# Nanobody mutations against an Escherichia coli helix-turn-helix domain-containing protein

Target sequence: MDKNETLLLTTSRIREMLGGISRVTFLNWRKKWEAAGTPFPEPLHNLSVSSRHIYRYHDVVKFFESVGIISDSDNQ

Starting nanobody, numbered sequentially along the chain: QVQLVESGGGLVQAGGSLRLSCAASGSIFRILVMGWYRQAPGKQREVVATSDEAGYINYADSVKGRFTISRDNDKNTVDLQMNNLKPEDTADYYCRAIVELSSGRQRIYWGQGTQVTVSS

Computed backbone of the complex, before any changes:
């Protein structure tokens, strides 16, 4: 099936990609990434409203690859 | 570097119970998320239950009230108690963990799976 994955992601969808983790856990991971010099991608400013952040799917996947979360199936 | 091993699968009649167990071993600094996924023939793999490092537990709607996940951080194990099993619960069940390695990297590991068959 040639199905385009969602080009845009909400924070909730990102948390689902990580196994349904809590907001607290995601926030703690973001703090850890930032402290390590690898901050989570910026949301799309023109599409984010109030505290509801929207992210580009490609940016999130590239980030997960850079910190090692997603590379197991591709690199083994 | 890290290995997940599932156990406890098998054949059970509808209404019955099974308990799955998953043990993580290897070069683990700590386990961040641990949980269970399942895949029925011809279907996509789906989340069943997960436990994150903050103690938050997530269940699929289809298993709420029937399945209970429990985690032992000292043993690096996660168990899934499955009660009131239904034929639609028939699937290969996979353990998954997001692990922090001693290098500081975070990485996803999967177990090889254990089959659960629920007969009517």
């Amino acid at each position: 099936m040639d199905k385009n994955e969602t080009l845009l992601l909400t924070t909730s969808r990102i948390r689902e990609m990580l196994g349904g983790i809590s907001r607290v856990t995601f926030l703690n991971w973001r703090k850890k990434w930032e402290a390590a010099g690898t901050p989570f991608p910026e949301p799309l400013h023109n599409l984010s409203v109030s505290s509801r952040h929207i992210y580009r799917y490609h940016d999130v996947v590239k980030f997960f690859e850079s910190v090692g979360i997603i590379s197991d199936s591709d690199n083994q | 570097q890290v290995q997940l091993v599932e156990s406890g699968g098998g054949l059970v009649q509808a209404g019955g119970s099974l308990r799955l167990s998953c043990a993580a071993s290897g070069s683990i600094f700590r386990i961040l998320v641990m949980g269970w996924y399942r895949q029925a023939p011809g279907k996509q793999r789906e989340v069943v239950a997960t436990s994150d490092e903050a103690g938050y537990i997530n269940y699929a709607d289809s298993v709420k009230g029937r399945f209970t996940i429990s985690r032992d951080n000292d043993k690096n194990t996660v168990d899934l108690q499955m009660n009131n099993l239904k034929p639609e619960d028939t699937a290969d069940y996979y353990c998954r963990a997001i692990v922090e390695l001693s290098s500081g990297r975070q990485r996803i590991y999967w177990g090889q799976g254990t089959q659960v068959t629920v007969s009517s």

All structures and outcomes here come from computation, with no affinity measured.

## E53D+Q106W

Q: What does E53D+Q106W, in CDR2 and CDR3, do for the starting nanobody?

A: Computed binding goes up, and this mutant becomes the incumbent. The starting design has no reliable placement on the target. Now D53 hydrogen-bonds to target W29, while W106 lies against target W29, W33 and I69 and forms backbone-to-backbone hydrogen bonds with V67 and I69. A broad indole ring plausibly suits this aromatic and aliphatic patch, though this mutant cannot separate the two mutations.

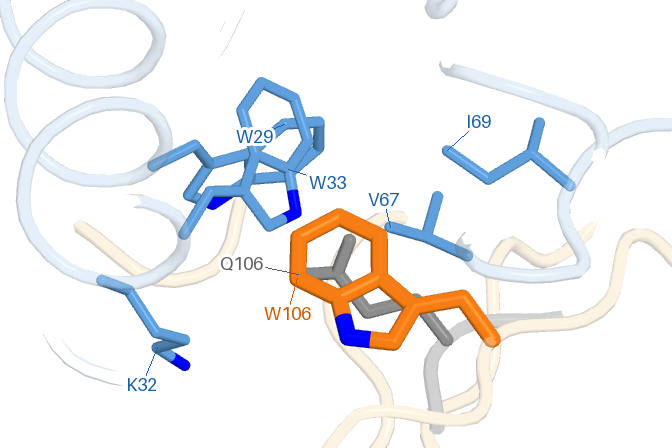
Q106W is shown with target W29, K32, W33, V67 and I69, with the old side chain gray, the new one orange and target residues blue. Throughout, dashed lines are the polar contacts of just the one model drawn; the text goes by what most predictions agree on, which may be fewer bonds.

## R30K

Q: How does R30K in CDR1 compare with the incumbent?

A: It is predicted to be neutral and is not kept. Binder R30 sits near target K32, another positive charge, whereas K30 makes no lasting contact. Binder R107 also loses its hydrogen bond to the target G68 backbone. Either both changes matter little or they offset each other.

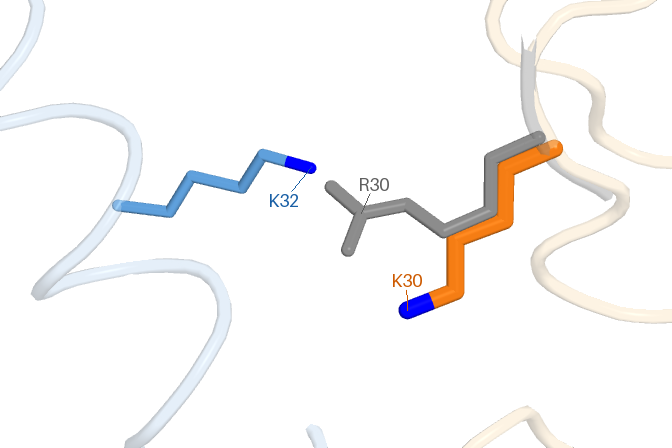
R30K is shown with target K32.

## R96M+R107N

Q: What happens when two CDR3 arginines are replaced in R96M+R107N?

A: The mutant ranks worse and is set aside. In the incumbent, R96 and R107 hydrogen-bond to the target backbone at M17 and G68, respectively. The mutant cannot be placed with confidence. Methionine has no side-chain donor and asparagine has a shorter reach, so either could be responsible, although the R107 bond vanishes in R30K without a net cost.

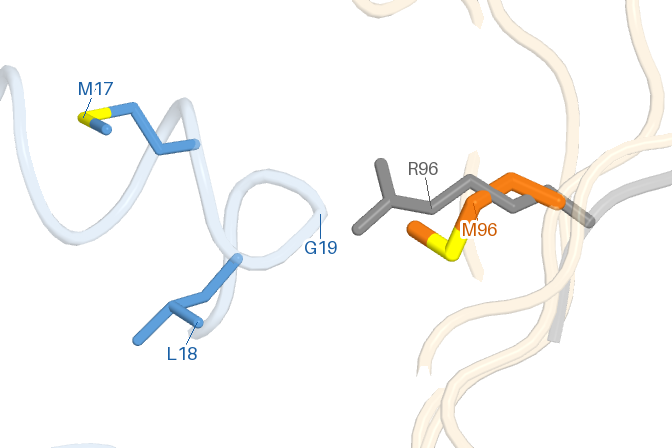
R96M is shown with target M17, L18 and G19.

## S102R+W106F

Q: How does S102R+W106F, both in CDR3, fare?

A: Computed binding goes down, and the incumbent stays. Binder S102 has no persistent contact, while W106 covers target W29, W33 and I69. No dependable pose emerges for the mutant. Phenylalanine may be too small to cover the same patch, but the added bulk and charge at 102 could also contribute.

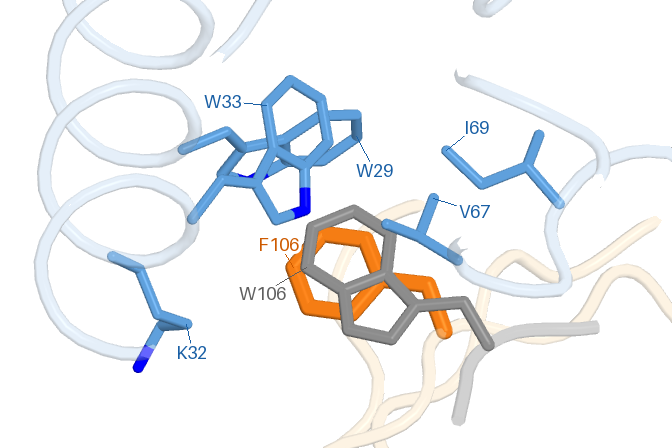
W106F is shown with target W29, K32, W33, V67 and I69.

## Y56K+I108E

Q: What comes of Y56K in CDR2 together with I108E in CDR3?

A: This is a large predicted loss, so neither is kept. Binder Y56 rests against target S22 and V24, and I108 against target I69. With both replaced, the binding pose becomes uncertain. Each mutation puts a charge where an uncharged side chain was packing, and burying charges is generally costly.

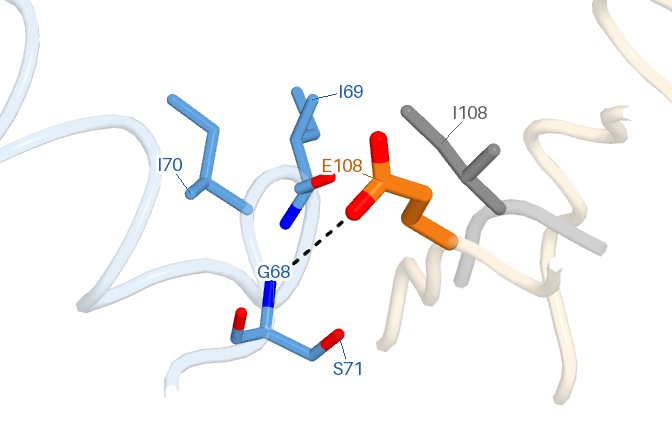
I108E is shown with target G68, I69, I70 and S71.

## D53Y+R105N

Q: Does D53Y+R105N, in CDR2 and CDR3, change the ranking?

A: It ranks far worse and is dropped. Binder D53 hydrogen-bonds to target W29, while R105 only grazes target V67. The mutant has no well-defined pose. Replacing a compact hydrogen-bond acceptor with a bulky ring is a plausible cause, but a cost from R105N cannot be excluded.

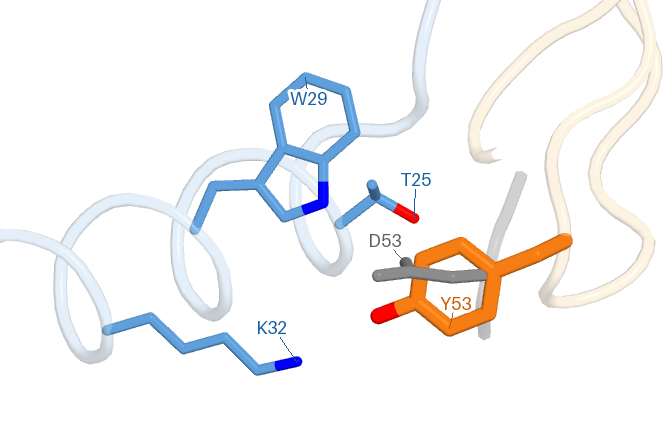
D53Y is shown with target T25, W29 and K32.

## N58Q+E100W

Q: What is the effect of N58Q in CDR2 with E100W in CDR3?

A: The pair is expected to reduce affinity sharply, and the incumbent stands. Binder N58 lies against target G20, and E100 lightly touches target K32. The mutant finds no convincing position. Glutamine may be too long beside the glycine loop, or tryptophan may be a poor substitute for an acid near lysine.

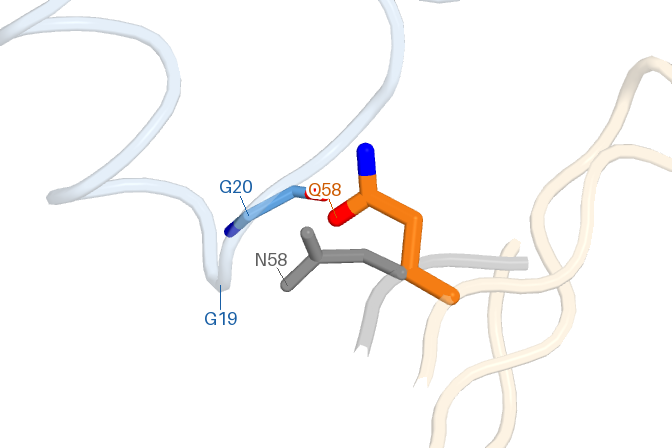
N58Q is shown with target G19 and G20.

## R105Y

Q: What does R105Y in CDR3 do on its own?

A: It is predicted to be deleterious and is not adopted. Arginine and tyrosine both just brush target V67, so the ring gains no real packing. The bond from binder R107 to target G68 disappears, but it also does so in the neutral R30K mutant. The contacts therefore do not explain this loss.

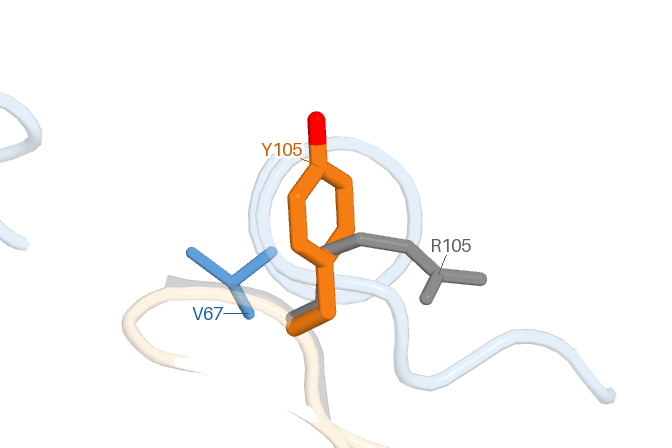
R105Y is shown with target V67.

## R30S+D53E

Q: Where does R30S+D53E, in CDR1 and CDR2, rank?

A: It ranks about level with the incumbent, which is retained. Binder S30 removes the positive charge near target K32 and makes no stable contact. E53 hydrogen-bonds to target W29 just as D53 does, suggesting that either acid serves. Two hydrogen bonds to the target backbone are lost, from binder W106 to I69 and from R107 to G68.

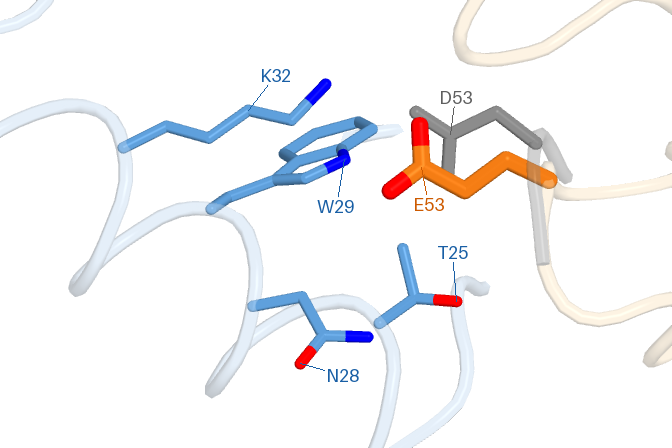
D53E is shown with target T25, N28, W29 and K32.

## R30S

Q: What about R30S in CDR1 alone?

A: Computed binding is essentially unchanged, so R30 stays. Serine again has no regular partner in place of arginine's proximity to target K32, and binder R107 again loses its bond to target G68. Since R30S is neutral with or without D53E, the acid's length appears unimportant. That points indirectly to Q106W as the main source of the first predicted gain.

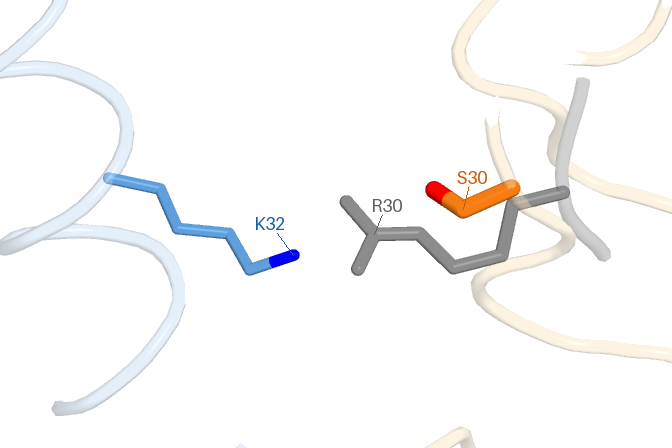
R30S is shown with target K32.

## Y56R

Q: How does the single CDR2 mutation Y56R fare?

A: Computed binding falls steeply, and the mutation is discarded. Tyrosine's packing against target S22 and V24 gives way to a complex with no trustworthy pose. Here the loss belongs to position 56 alone. Together with the earlier Y56K pair, it suggests that this surface prefers a flat, uncharged ring to a flexible positive side chain.

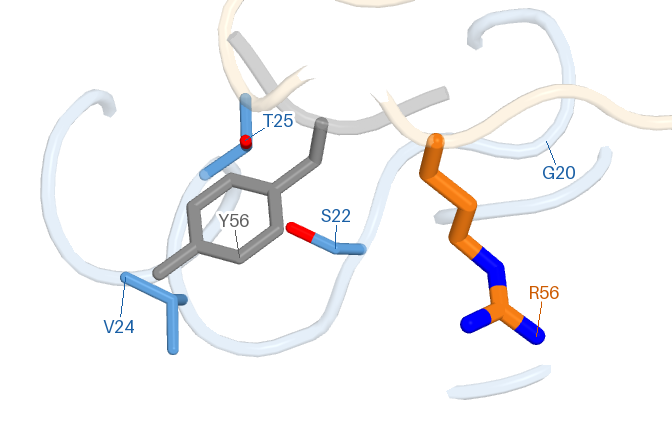
Y56R is shown with target G20, S22, V24 and T25.

## V33L+A54N

Q: What follows from V33L in CDR1 with A54N in CDR2?

A: The result is a predicted gain, and both mutations join the incumbent. Binder V33 packs against target W29, whereas L33 lightly touches L18, G19, I21 and W29. Binder A54 only skims target T25, while N54 skims S22, V24, T25 and N28.

Meanwhile, binder I98 loses its packing on target L18, W106 its backbone bond with I69, and R107 its bond to G68. Broader light contact from the two larger side chains may outweigh these losses, but neither can be credited alone.

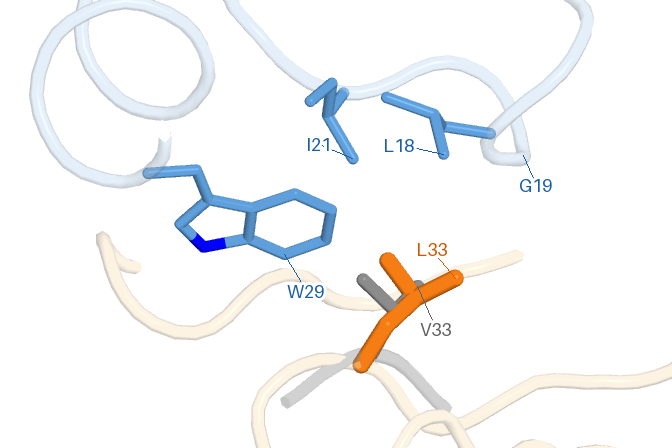
V33L is shown with target L18, G19, I21 and W29.

## D52Y+R96K

Q: How does D52Y+R96K, in CDR2 and CDR3, compare?

A: It is predicted to be strongly deleterious, leaving the incumbent in place. Binder D52 fits against target I21 and T25 and hydrogen-bonds to T25 and the S22 backbone. R96 now bonds to the target L18 backbone. The mutant's placement is unreliable. Tyrosine could crowd the site occupied by the small acid, while lysine keeps arginine's charge but offers less reach and different hydrogen-bond geometry.

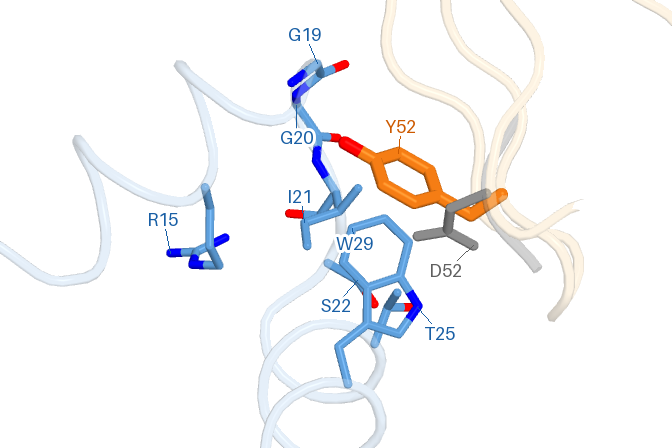
D52Y is shown with target R15, G19, G20, I21, S22, T25 and W29, with the mutant laid onto the earlier design's pose.

## L32G

Q: What happens when L32G removes a CDR1 side chain?

A: Computed binding goes up substantially, making this the new incumbent. Binder L32 packs against target W29, which G32 scarcely reaches. However, binder L33 now packs against target G19 and I21, and D52 adds a hydrogen bond to target S22, while T50 gives up its packing on target G19. Less bulk or more backbone freedom at 32 may let the neighbouring residues settle into a better fit.

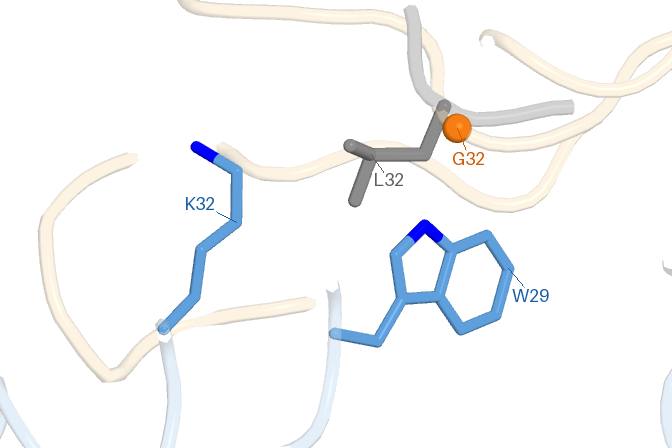
L32G is shown with target W29 and K32.

## R30K with G32 present

Q: Does R30K in CDR1 behave differently in this incumbent?

A: The ranking again hardly moves, and the mutation is not carried forward. This time binder K30 stays near target K32, as R30 does. The like-charge pairing is preserved, which fits the unchanged outcome.

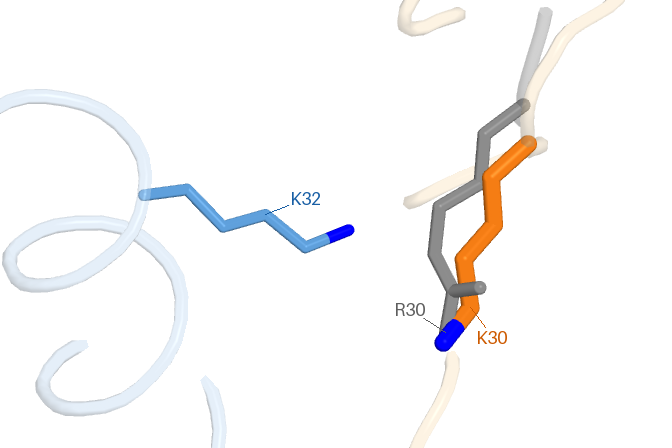
R30K is shown with target K32.

## I98E+E100S

Q: What does I98E+E100S do in CDR3?

A: It brings a large predicted loss and is rejected. In the incumbent, binder I98 packs against target L18 and W29, and E100 forms a salt bridge with target K32. The mutant has no settled pose. It puts a charge at a hydrophobic contact and removes one from an ion pair, and either change could account for the result.

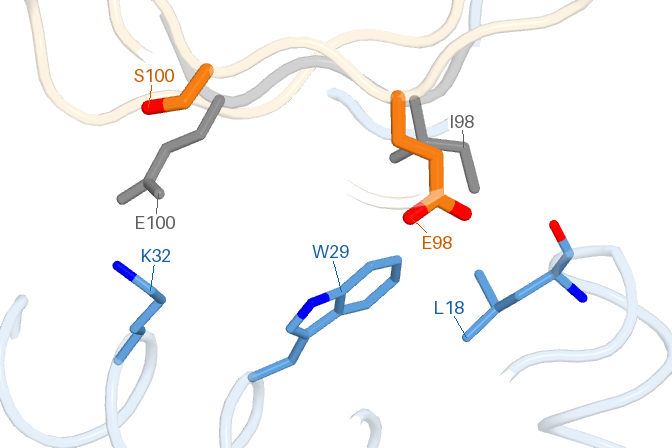
I98E and E100S are shown with target L18, W29 and K32, with the mutant laid onto the earlier design's pose.

## L33V+W106Q

Q: What happens when L33V+W106Q restores two starting residues in CDR1 and CDR3?

A: The mutant ranks far worse, so L33 and W106 remain. Binder V33 keeps leucine's packing against target I21 and W29 but loses G19, which binder T50 now packs against. Q106 hydrogen-bonds to target W33 and packs against W33 and I69. It lacks tryptophan's packing on W29, K32 and V67 and its backbone bond with V67. Reduced coverage probably explains the loss, though each mutation's share is unknown.

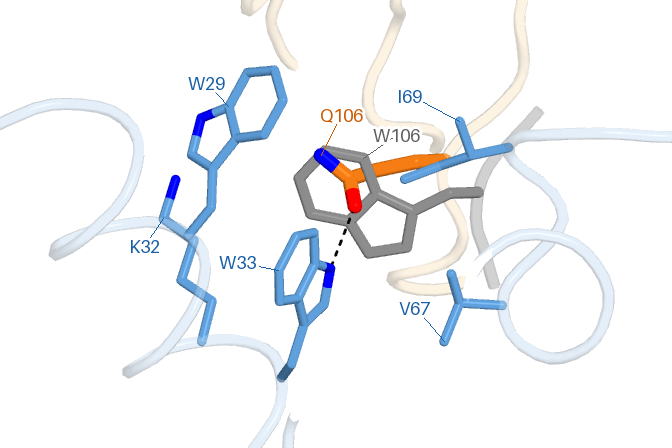
W106Q is shown with target W29, K32, W33, V67 and I69.

## The best design and what the target favors

The best design carries L32G+V33L+E53D+A54N+Q106W. It ranks far better than the start and has a confidently predicted interface.

Its sequence: QVQLVESGGGLVQAGGSLRLSCAASGSIFRIGLMGWYRQAPGKQREVVATSDDNGYINYADSVKGRFTISRDNDKNTVDLQMNNLKPEDTADYYCRAIVELSSGRWRIYWGQGTQVTVSS

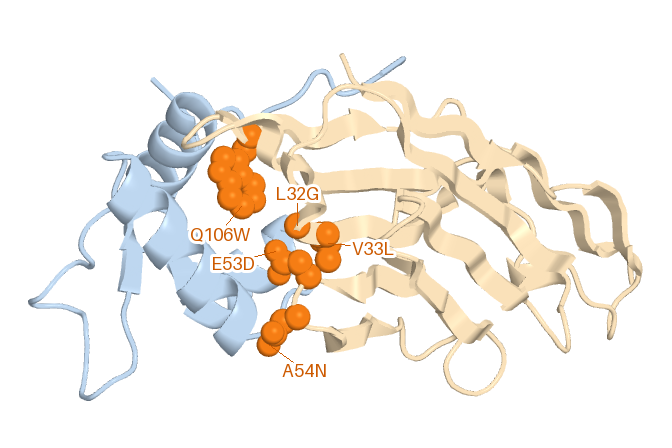
The whole final complex is shown with the target pale blue, the binder pale orange and the side chains that differ from the start as orange spheres.

The predictions favor hydrophobic coverage around target W29. Binder W106 spans target W29, K32, W33, V67 and I69, supported by I108 against I69. Binder I98 covers target L18 and W29, and L33 covers G19, I21 and W29. Glycine at binder position 32 is strongly preferred to leucine, apparently because it helps its neighbours fit.

Along target L18 to T25, the model favors precisely placed polar groups and a ring. Binder R96 and T50 bond to the target backbone at L18 and G19, D52 bonds to S22 and T25, N58 rests against G20, and Y56 against I21 and S22. Aspartate or glutamate at binder 53 can bond to target W29, and E100 pairs with target K32. Binder position 30 tolerates arginine, lysine or serine.

The clearest changes to avoid are Y56R and R105Y, each a predicted loss alone. Paired mutations also argue, less directly, against charges at binder 98 or 108, bulky rings at 52, 53 or 100, replacing R96, and shrinking W106.